An antibody Fv against an ArsR/SmtB family transcription factor

The starting design was an antibody Fv set against the helices, loops and strands of a bacterial metalloregulator, a transcription factor of the ArsR/SmtB family. All structures and changes in binding described here were predicted by a computational model, and none was measured.

Target sequence: MQEIARFHKLLSDEARLRILWLLFNRRELCVCDITAVLGITQSKASRHLAALRVAGLVRDRRAGTWMYYGLEKPVEPGPRAALAALKNQLARDPEAGALLARLEGCRGGAAGTLACAPGTAARRPATRKDRT

Starting design: VH: DVQLQESGPSLVKPSQTLSLTCSVTGDSISEQYWSWIRKFPGNRLEYMGYVDYGGSTDYNPSLKSRISITRDTSKNQYYLDLNSVTTEDTATYYCANELKFYWGQGTLVTVSA VL: DIVLTQSPATLSVTPGNSVSLSCRASQSVFINIHWYQQKSHESPRLLIKYASIRESGIPSRFRGRGRGTRFRLSINSVETEDFGMYFCQQMDWDSNTFGGGTKLEIK

Predicted starting complex, target first:
């Protein structure tokens, strides 16, 4: 019961639901794309992604100075079916199409749109942290 | 620019293992998702599976008992092994990058006695 | 598995006329449909991604639309270089499948 309750409590945040929606529709994304699409700060996005990672819902990887995030694929059929059901529920939300359209503006021939100001890769907190 | 090139035998006998190599230039296979797709006679396409930036794989369930996708990051290559082939495995095999929608040129493999 | 059914299997058209190709999914794929053209002896060429977004370099006569389970690729004023096979593909975090294809041929 406790783990199931924690899972649902994690899903009670609209920003985390939007992040999950984006990740359902891509193999992986950088935090920069997530911040640009959602219109939130990088520190806020990183906090949400950390909560999702601790809960086992997302995995991360580093490529040079960039951080990427993808959904963790559960081995067991039950949890995997639960994620599929969540994806279908999110797909019915009025925002679903608009969020993905903004994401495509970040990556496609529409490069340089205001929705996706910086590049495609997550910035690790290295530029200012090199001084520590 | 990224280029993908398939290589391997064009003829394989039934019950043997079909083995192909994808050589990648212009990108690192340590950084993305690298897949195999095949096209049968009659123009049906089938997604076979991928290997990711960390070496993890995911396979089409219909092939899961026979397929292996591996990689060698030092050569920037990834591989397809398909065990116990039959004439129904005759197809053009493509390597592809899922995130960037790049495809190799394809290689025809015929399975016949 | 999500099954994609393309129709018609073959479509004969005189150059200059317009056509519409259908792709139907067995369950909702939202907008996660990509359209490819494949000419003889060539690799598939991406035309449309995410149901409606034309890939860079693709002529504006190609248009995609749809959401959920029903998708269409339109080609206005077909040109002779447009003949070949057309495939739809769905791809998300967990699954990846192709339609059976539509052959576009000269009438």
């Amino acid at each position: 019961m406790q783990e199931i309750a924690r899972f649902h409590k994690l899903l009670s945040d609209e920003a985390r639901l939007r992040i999950l929606w984006l990740l359902f529709n891509r193999r992986e994304l950088c935090v920069c794309d997530i911040t640009a699409v959602l219109g939130i700060t990088q520190s806020k996005a990183s906090r949400h992604l950390a909560a999702l990672r601790v809960a086992g819902l997302v995995r991360d990887r580093r490529a040079g100075t960039w951080m990427y995030y993808g959904l963790e694929k559960p081995v067991e059929p039950g949890p995997r079916a639960a994620l599929a059901a969540l994806k279908n529920q999110l797909a019915r939300d009025p925002e679903a199409g608009a969020l993905l359209a903004r994401l495509e503006g970040c990556r496609g021939g529409a490069a340089g749109t205001l929705a996706c100001a910086p590049g495609t890769a997550a910035r690790r907190p290295a530029t200012r942290k090199d001084r520590t | 620019d990224v280029q993908l090139q398939e290589s391997g035998p064009s003829l394989v006998k039934p019950s043997q293992t079909l083995s192909l190599t994808c050589s990648v230039t212009g990108d690192s296979i340590s950084e993305q998702y690298w897949s195999w797709i095949r096209k049968f006679p009659g123009n049906r396409l089938e997604y076979m599976g991928y290997v990711d930036y960390g070496g993890s794989t995911d396979y089409n369930p219909s092939l899961k008992s026979r397929i292996s996708i591996t990689r060698d990051t030092s050569k920037n290559q990834y591989y397809l092994d398909l065990n116990s082939v039959t004439t129904e495995d005759t197809a053009t095999y493509y390597c592809a990058n899922e995130l960037k929608f790049y495809w190799g040129q394809g290689t025809l493999v015929t399975v016949s006695a | 598995d999500i099954v994609l059914t393309q129709s018609p299997a073959t479509l004969s058209v005189t150059p200059g006329n317009s056509v519409s190709l259908s792709c139907r999914a067995s369950q909702s794929v939202f907008i996660n449909i990509h359209w490819y053209q494949q000419k003889s002896h060539e690799s598939p060429r991406l035309l449309i991604k995410y149901a409606s977004i034309r890939e860079s370099g693709i002529p504006s006569r190609f248009r995609g639309r749809g959401r959920g389970t029903r998708f269409r690729l339109s080609i206005n004023s077909v040109e002779t270089e447009d003949f070949g096979m057309y495939f739809c593909q769905q791809m998300d975090w967990d699954s990846n499948t192709f339609g059976g294809g539509t052959k576009l041929e000269i009438k």

Binder residues are marked HC for the heavy chain and LC for the light chain, and unmarked residues belong to the target. Numbering is sequential along each chain.

The heavy chain faced a largely basic surface. HC Glu98 and HC Asp58 formed salt bridges with Arg27 and Lys73 respectively, and HC Tyr50 touched both. HC Leu99 lay against Arg27 and Glu28, and HC Tyr33 against Glu28, while HC Tyr53 and HC Glu31 met Arg61. In the light chain, LC Trp93 sat among Phe24, Leu71, Lys73 and Leu83, flanked by salt bridges from LC Asp92 to Lys87 and from LC Asp94 to Arg80. LC Phe30 rested on Trp21, Ala91 and Leu100. Each variant was made from the best design so far, called the reference, and compared with it.

(1) The variant with HC D58Y and LC W93E was predicted to bind the target worse. The first edit removed the charge paired with Lys73, and the second put a carboxylate where an indole had lain against Phe24, Leu71 and Leu83. Either could have been costly, but no reliable pose emerged to show the new contacts.

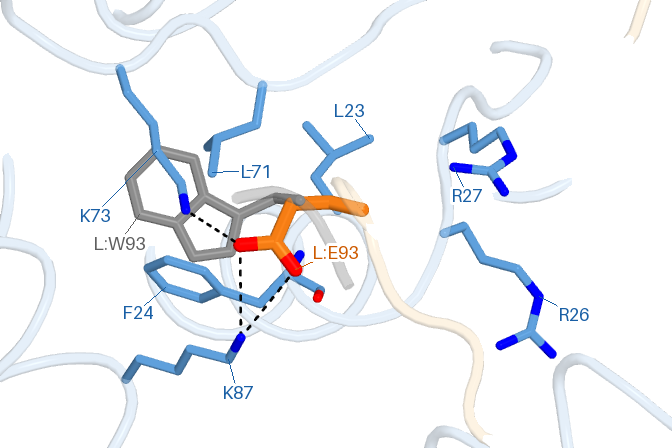
LC W93E is shown near target Phe24, Leu71 and Lys73, with the old side chain gray, the new one orange and target residues blue. The close-ups each come from a single predicted structure, whose polar contacts are dashed; the text follows the consensus of the predictions, so the two can differ.

(2) With HC E98D and LC D92N, the modelled interaction lost strength against the reference. The acid paired with Arg27 became shorter, and the one paired with Lys87 became neutral. Weaker charge pairing was a plausible cause, although the complex could not be placed with confidence.

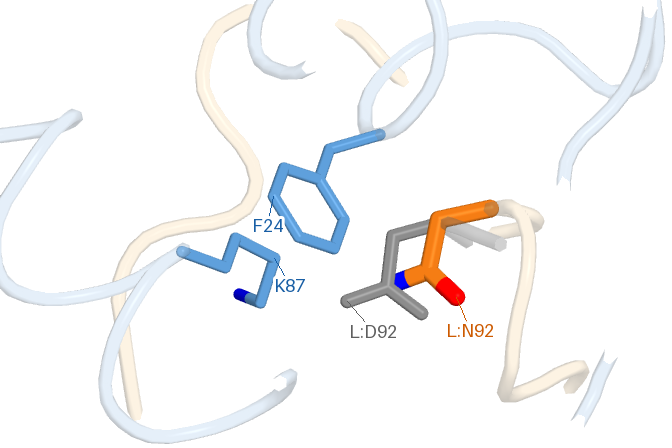
LC D92N is shown with target Phe24 and Lys87.

(3) Carrying HC E31R and HC Y53D, the binder was expected to attach less firmly. Both original residues had met Arg61, HC Glu31 through a backbone hydrogen bond and HC Tyr53 through packing. The new pose was uncertain, but removing a ring and adding a positive charge near that arginine may both have hurt.

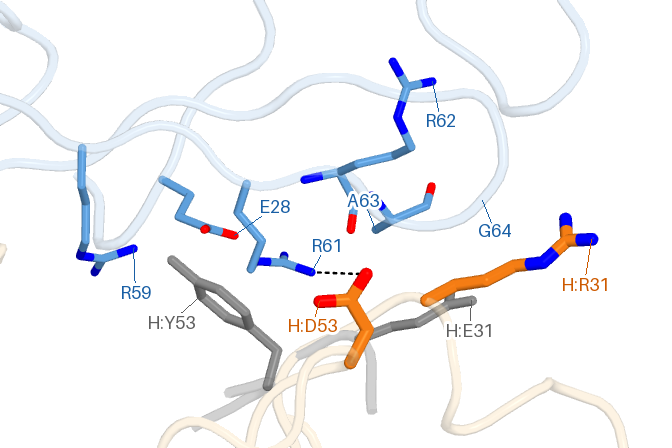
HC Y53D and HC E31R are shown with target Glu28, Arg59 and Arg61.

(4) HC D52N and LC D92N left the Fv a weaker binder in the prediction. HC Asp52 had only grazed Arg59, whereas LC Asp92 had formed a salt bridge with Lys87. Neutralizing two acids probably reduced attraction to this basic surface, though there was no dependable pose to inspect. The starting design remained the reference.

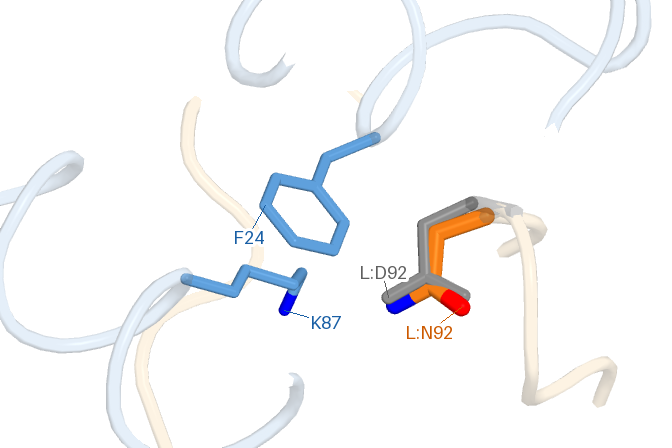
LC D92N appears beside target Phe24 and Lys87.

(5) The variant with LC F30L and LC I31G was predicted to bind better. LC Leu30 kept the contacts with Trp21 and Leu100 but gave up Ala91. LC Ile31 had brushed Leu100, and the glycine brushed Glu104 instead. Elsewhere, LC Trp93 gained packing against Ala84 and Lys87, and LC Asp94 against Arg80, suggesting that a less bulky CDR-L1 let CDR-L3 settle closer. Both edits were carried forward.

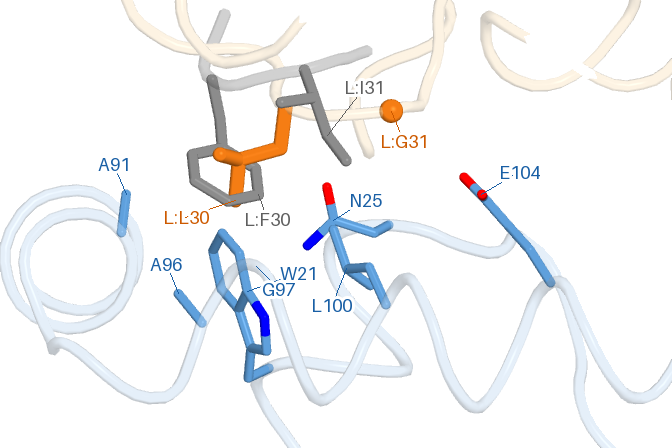
LC F30L and LC I31G are shown with target Trp21, Ala91, Leu100 and Glu104.

(6) With HC Y33R, HC D58E and LC M91W, the modelled interaction gained greatly in strength, and the pose shifted. LC Met91 had made no lasting contact, whereas the tryptophan lay against Arg27, a pairing that can offer cation–π attraction. HC Glu58 kept the aspartate's salt bridge with Lys73 but not the one with Arg80. LC Leu30 gained Phe24 and Lys87, and LC Asn32 bonded to the Phe24 backbone, while HC Tyr50 left Arg27 and LC Trp93 lost some contacts. HC Tyr33, by then resting on Arg27, gave way to an arginine close to the like charges of Arg27 and Arg59, which did not explain a gain. No edit could be credited alone, and all three entered the reference.

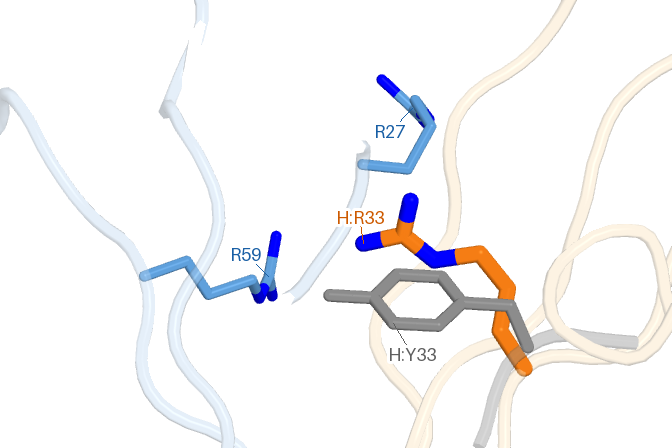
HC Y33R is shown with target Arg27 and Arg59, the old binder superposed on the new pose.

(7) Carrying LC N32E and LC D92G, the binder was expected to attach far less firmly. Glutamate could not donate the hydrogen bond that LC Asn32 had made to the Phe24 backbone. LC Asp92 had by now formed a backbone hydrogen bond to Arg27, and glycine may have loosened that loop. The new contacts could not be established.

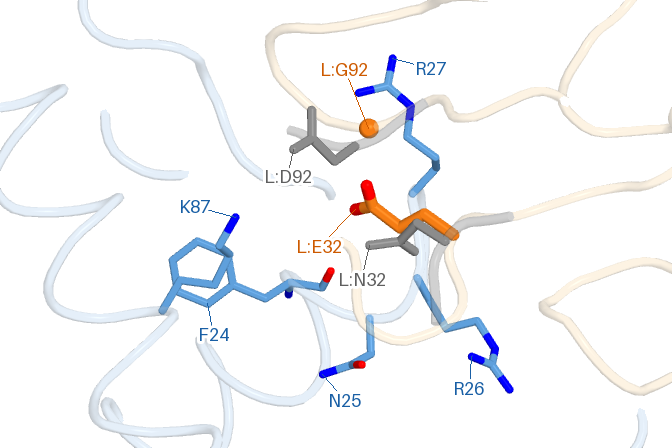
LC N32E and LC D92G are overlaid on the earlier pose near target Phe24, Asn25 and Arg27.

(8) HC S56G, HC L99P and LC Y50N left a much weaker predicted binder, with no trustworthy pose. HC Ser56 had lacked a steady partner, but HC Leu99 had lain against Arg27 and Glu28, and LC Tyr50 had covered Arg26 while bonding to the Arg27 backbone. Proline and the small asparagine probably weakened the hold of both chains on this target loop.

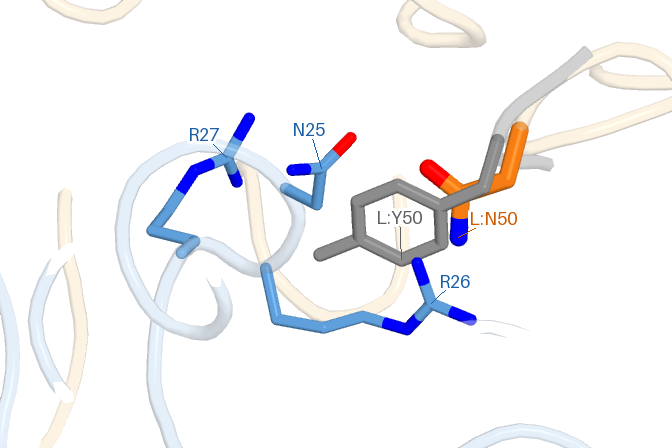
LC Y50N is shown with target Asn25, Arg26 and Arg27.

(9) The variant with HC Y53W and HC S56Q was predicted to bind better. Where the tyrosine had touched only Arg61, HC Trp53 spread across Arg59, Asp60 and Arg61 and hydrogen-bonded to the Asp60 backbone. HC Gln56 reached Arg59, which serine had not, and HC Leu99 gained contact with Arg61. The larger side chains appeared to cover this strand more fully, and both were kept in the reference.

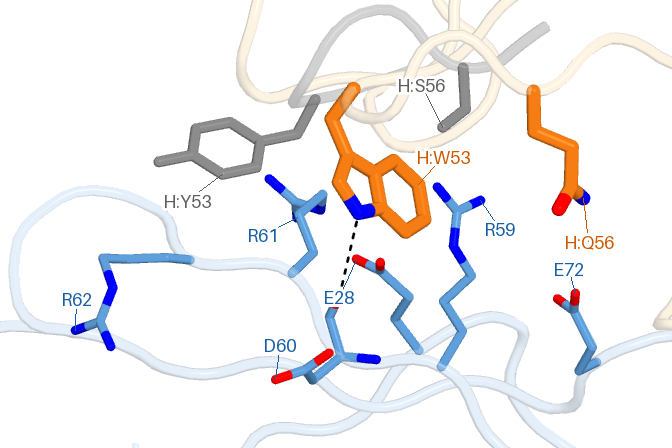
HC Y53W and HC S56Q are shown with target Arg59, Asp60 and Arg61.

(10) With HC D52Y and LC W93Q, the computed interaction lost much of its strength. In the reference, HC Asp52 formed a salt bridge with Arg59, and LC Trp93 nestled among Phe24, Leu71, Lys73, Pro74, Arg80, Leu83 and Ala84. Tyrosine lacked the charge and glutamine the broad nonpolar face, so either could have explained the loss. The variant's pose was unresolved.

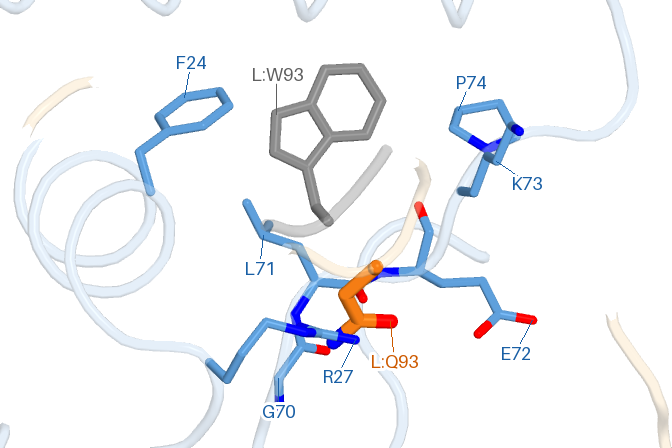
LC W93Q is overlaid on the earlier pose near target Phe24, Leu71, Lys73 and Pro74.

(11) Carrying LC S28Q and LC W93D, the binder was expected to attach far less firmly, and it could not be placed reliably. LC Ser28 had made a backbone hydrogen bond to Lys87, which glutamine could in principle retain. The likelier cost was the small, charged aspartate in the largely nonpolar site that LC Trp93 had filled.

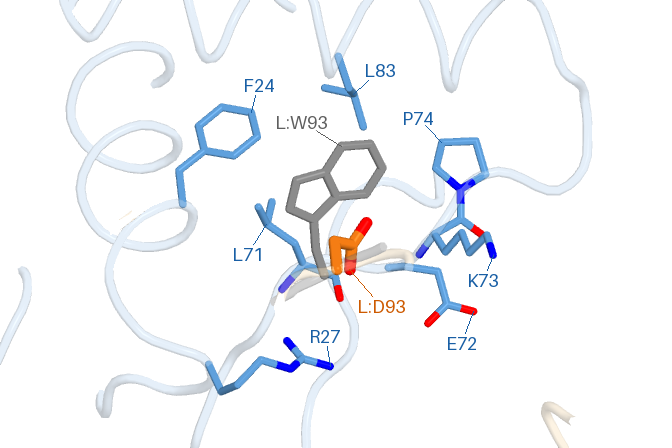
LC W93D is overlaid on the earlier pose near target Phe24, Leu71 and Leu83.

(12) HC D52N and LC D92W left the Fv a far weaker binder in the model, in a shifted pose. The HC edit exchanged the salt bridge with Arg59 for a hydrogen bond to Glu72, and HC Trp53 lost its bond to Asp60. LC Asp92 had only skimmed Arg27, whereas the tryptophan met Trp21, Asn25, Lys87 and Ala91. HC Glu58 also gained a salt bridge with Arg80, and HC Arg33 escaped its like-charged neighbours. The lost bonds may have outweighed these gains, but the contacts did not account for so large a decline.

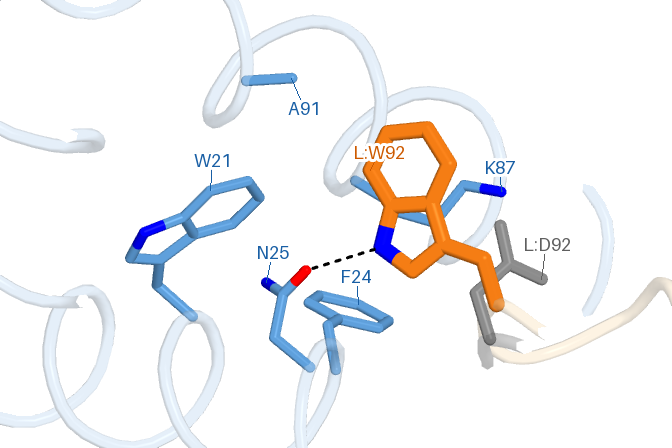
LC D92W is shown with target Trp21, Asn25, Lys87 and Ala91, the old binder superposed on the new pose.

(13) The variant with LC N32S and LC D92G was predicted to bind far worse. Serine may have been too short to keep the bond from LC Asn32 to the Phe24 backbone. LC Asp92 had made little direct contact, so any cost of glycine more likely lay in loop flexibility or lost charge. No firm pose was available to separate these explanations.

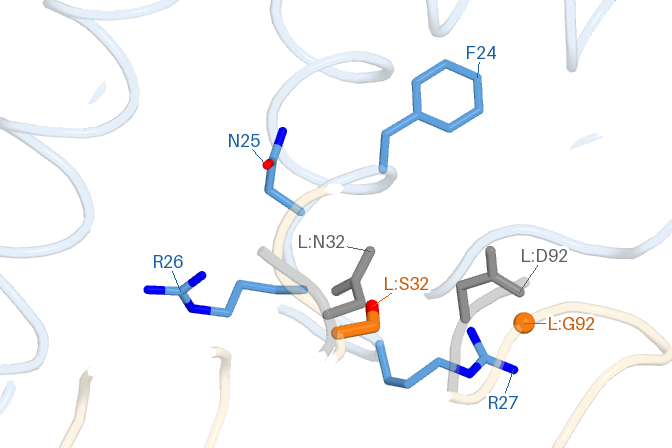
LC N32S and LC D92G are overlaid on the earlier pose near target Phe24, Asn25 and Arg27.

(14) With LC S28G and LC D92E, the modelled interaction weakened sharply against the reference. The backbone hydrogen bond from LC Ser28 to Lys87 dwindled to a faint contact, and LC Asp94 lost its backbone bond to Lys73. Yet LC Glu92 formed a salt bridge with Lys87, where the aspartate had merely brushed Arg27. Disturbed light-chain loops may have cost more than the new ion pair supplied.

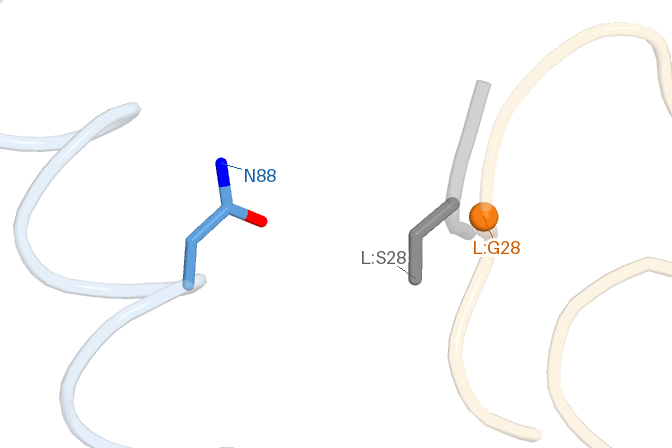
LC S28G is shown with target Asn88.

(15) Carrying HC G54N, LC I53R and LC D94V, the binder was expected to attach far less firmly. HC Gly54 and LC Ile53 had only grazed Arg59 and Arg26 respectively, while LC Asp94 had held Lys73 by a salt bridge and a backbone hydrogen bond. Valine removed that charge, and the new arginine may have been repelled by Arg26, though the pose was too uncertain to tell.

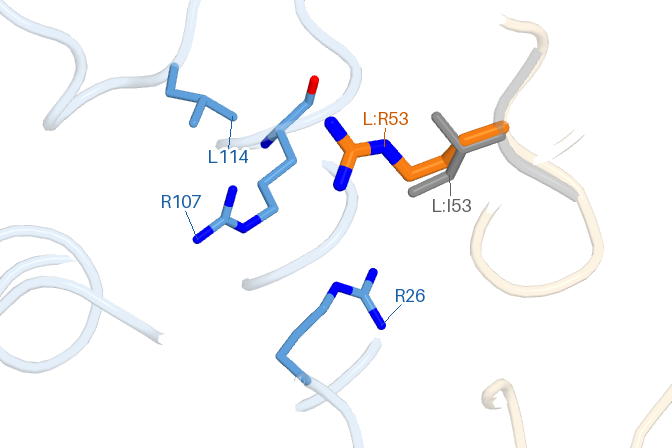
LC I53R is overlaid on the earlier pose near target Arg26, Arg107 and Leu114.

The best design overall was variant 9, which was predicted to bind far better than the start and had a confidently modelled interface. It carried HC Y33R, HC Y53W, HC S56Q and HC D58E, together with LC F30L, LC I31G and LC M91W.

Final design: VH: DVQLQESGPSLVKPSQTLSLTCSVTGDSISEQRWSWIRKFPGNRLEYMGYVDWGGQTEYNPSLKSRISITRDTSKNQYYLDLNSVTTEDTATYYCANELKFYWGQGTLVTVSA VL: DIVLTQSPATLSVTPGNSVSLSCRASQSVLGNIHWYQQKSHESPRLLIKYASIRESGIPSRFRGRGRGTRFRLSINSVETEDFGMYFCQQWDWDSNTFGGGTKLEIK

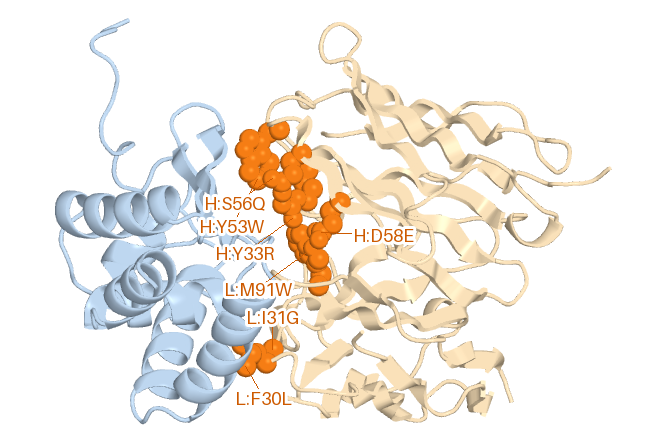
The final complex is shown with the target pale blue, the binder pale orange and the side chains that differ from the start as orange spheres.

Against this target, the predictions favored broad aromatic side chains supported by well-placed acids. LC Trp93 filled the site around Phe24, Leu71 and Leu83, LC Trp91 covered Arg27, and HC Trp53 lay along the strand from Arg59 to Arg61, with HC Gln56 beside it. HC Asp52 paired with Arg59, and HC Glu58 and LC Asp94 with Lys73. The favored CDR-L1 had the less bulky LC Leu30 and LC Gly31 and kept the hydrogen bonds of LC Ser28 and LC Asn32, while LC Tyr50 and HC Leu99 held the loop from Arg26 to Glu28.

The predictions disfavored variants that put polar or acidic residues in place of LC Trp93, neutralized the interfacial acids or replaced LC Asn32. Every variant that changed LC Asp92 also fared worse, even when it gained contacts. Because edits always came in groups, these preferences applied to combinations, and some retained residues, notably HC Arg33, may simply have been tolerated.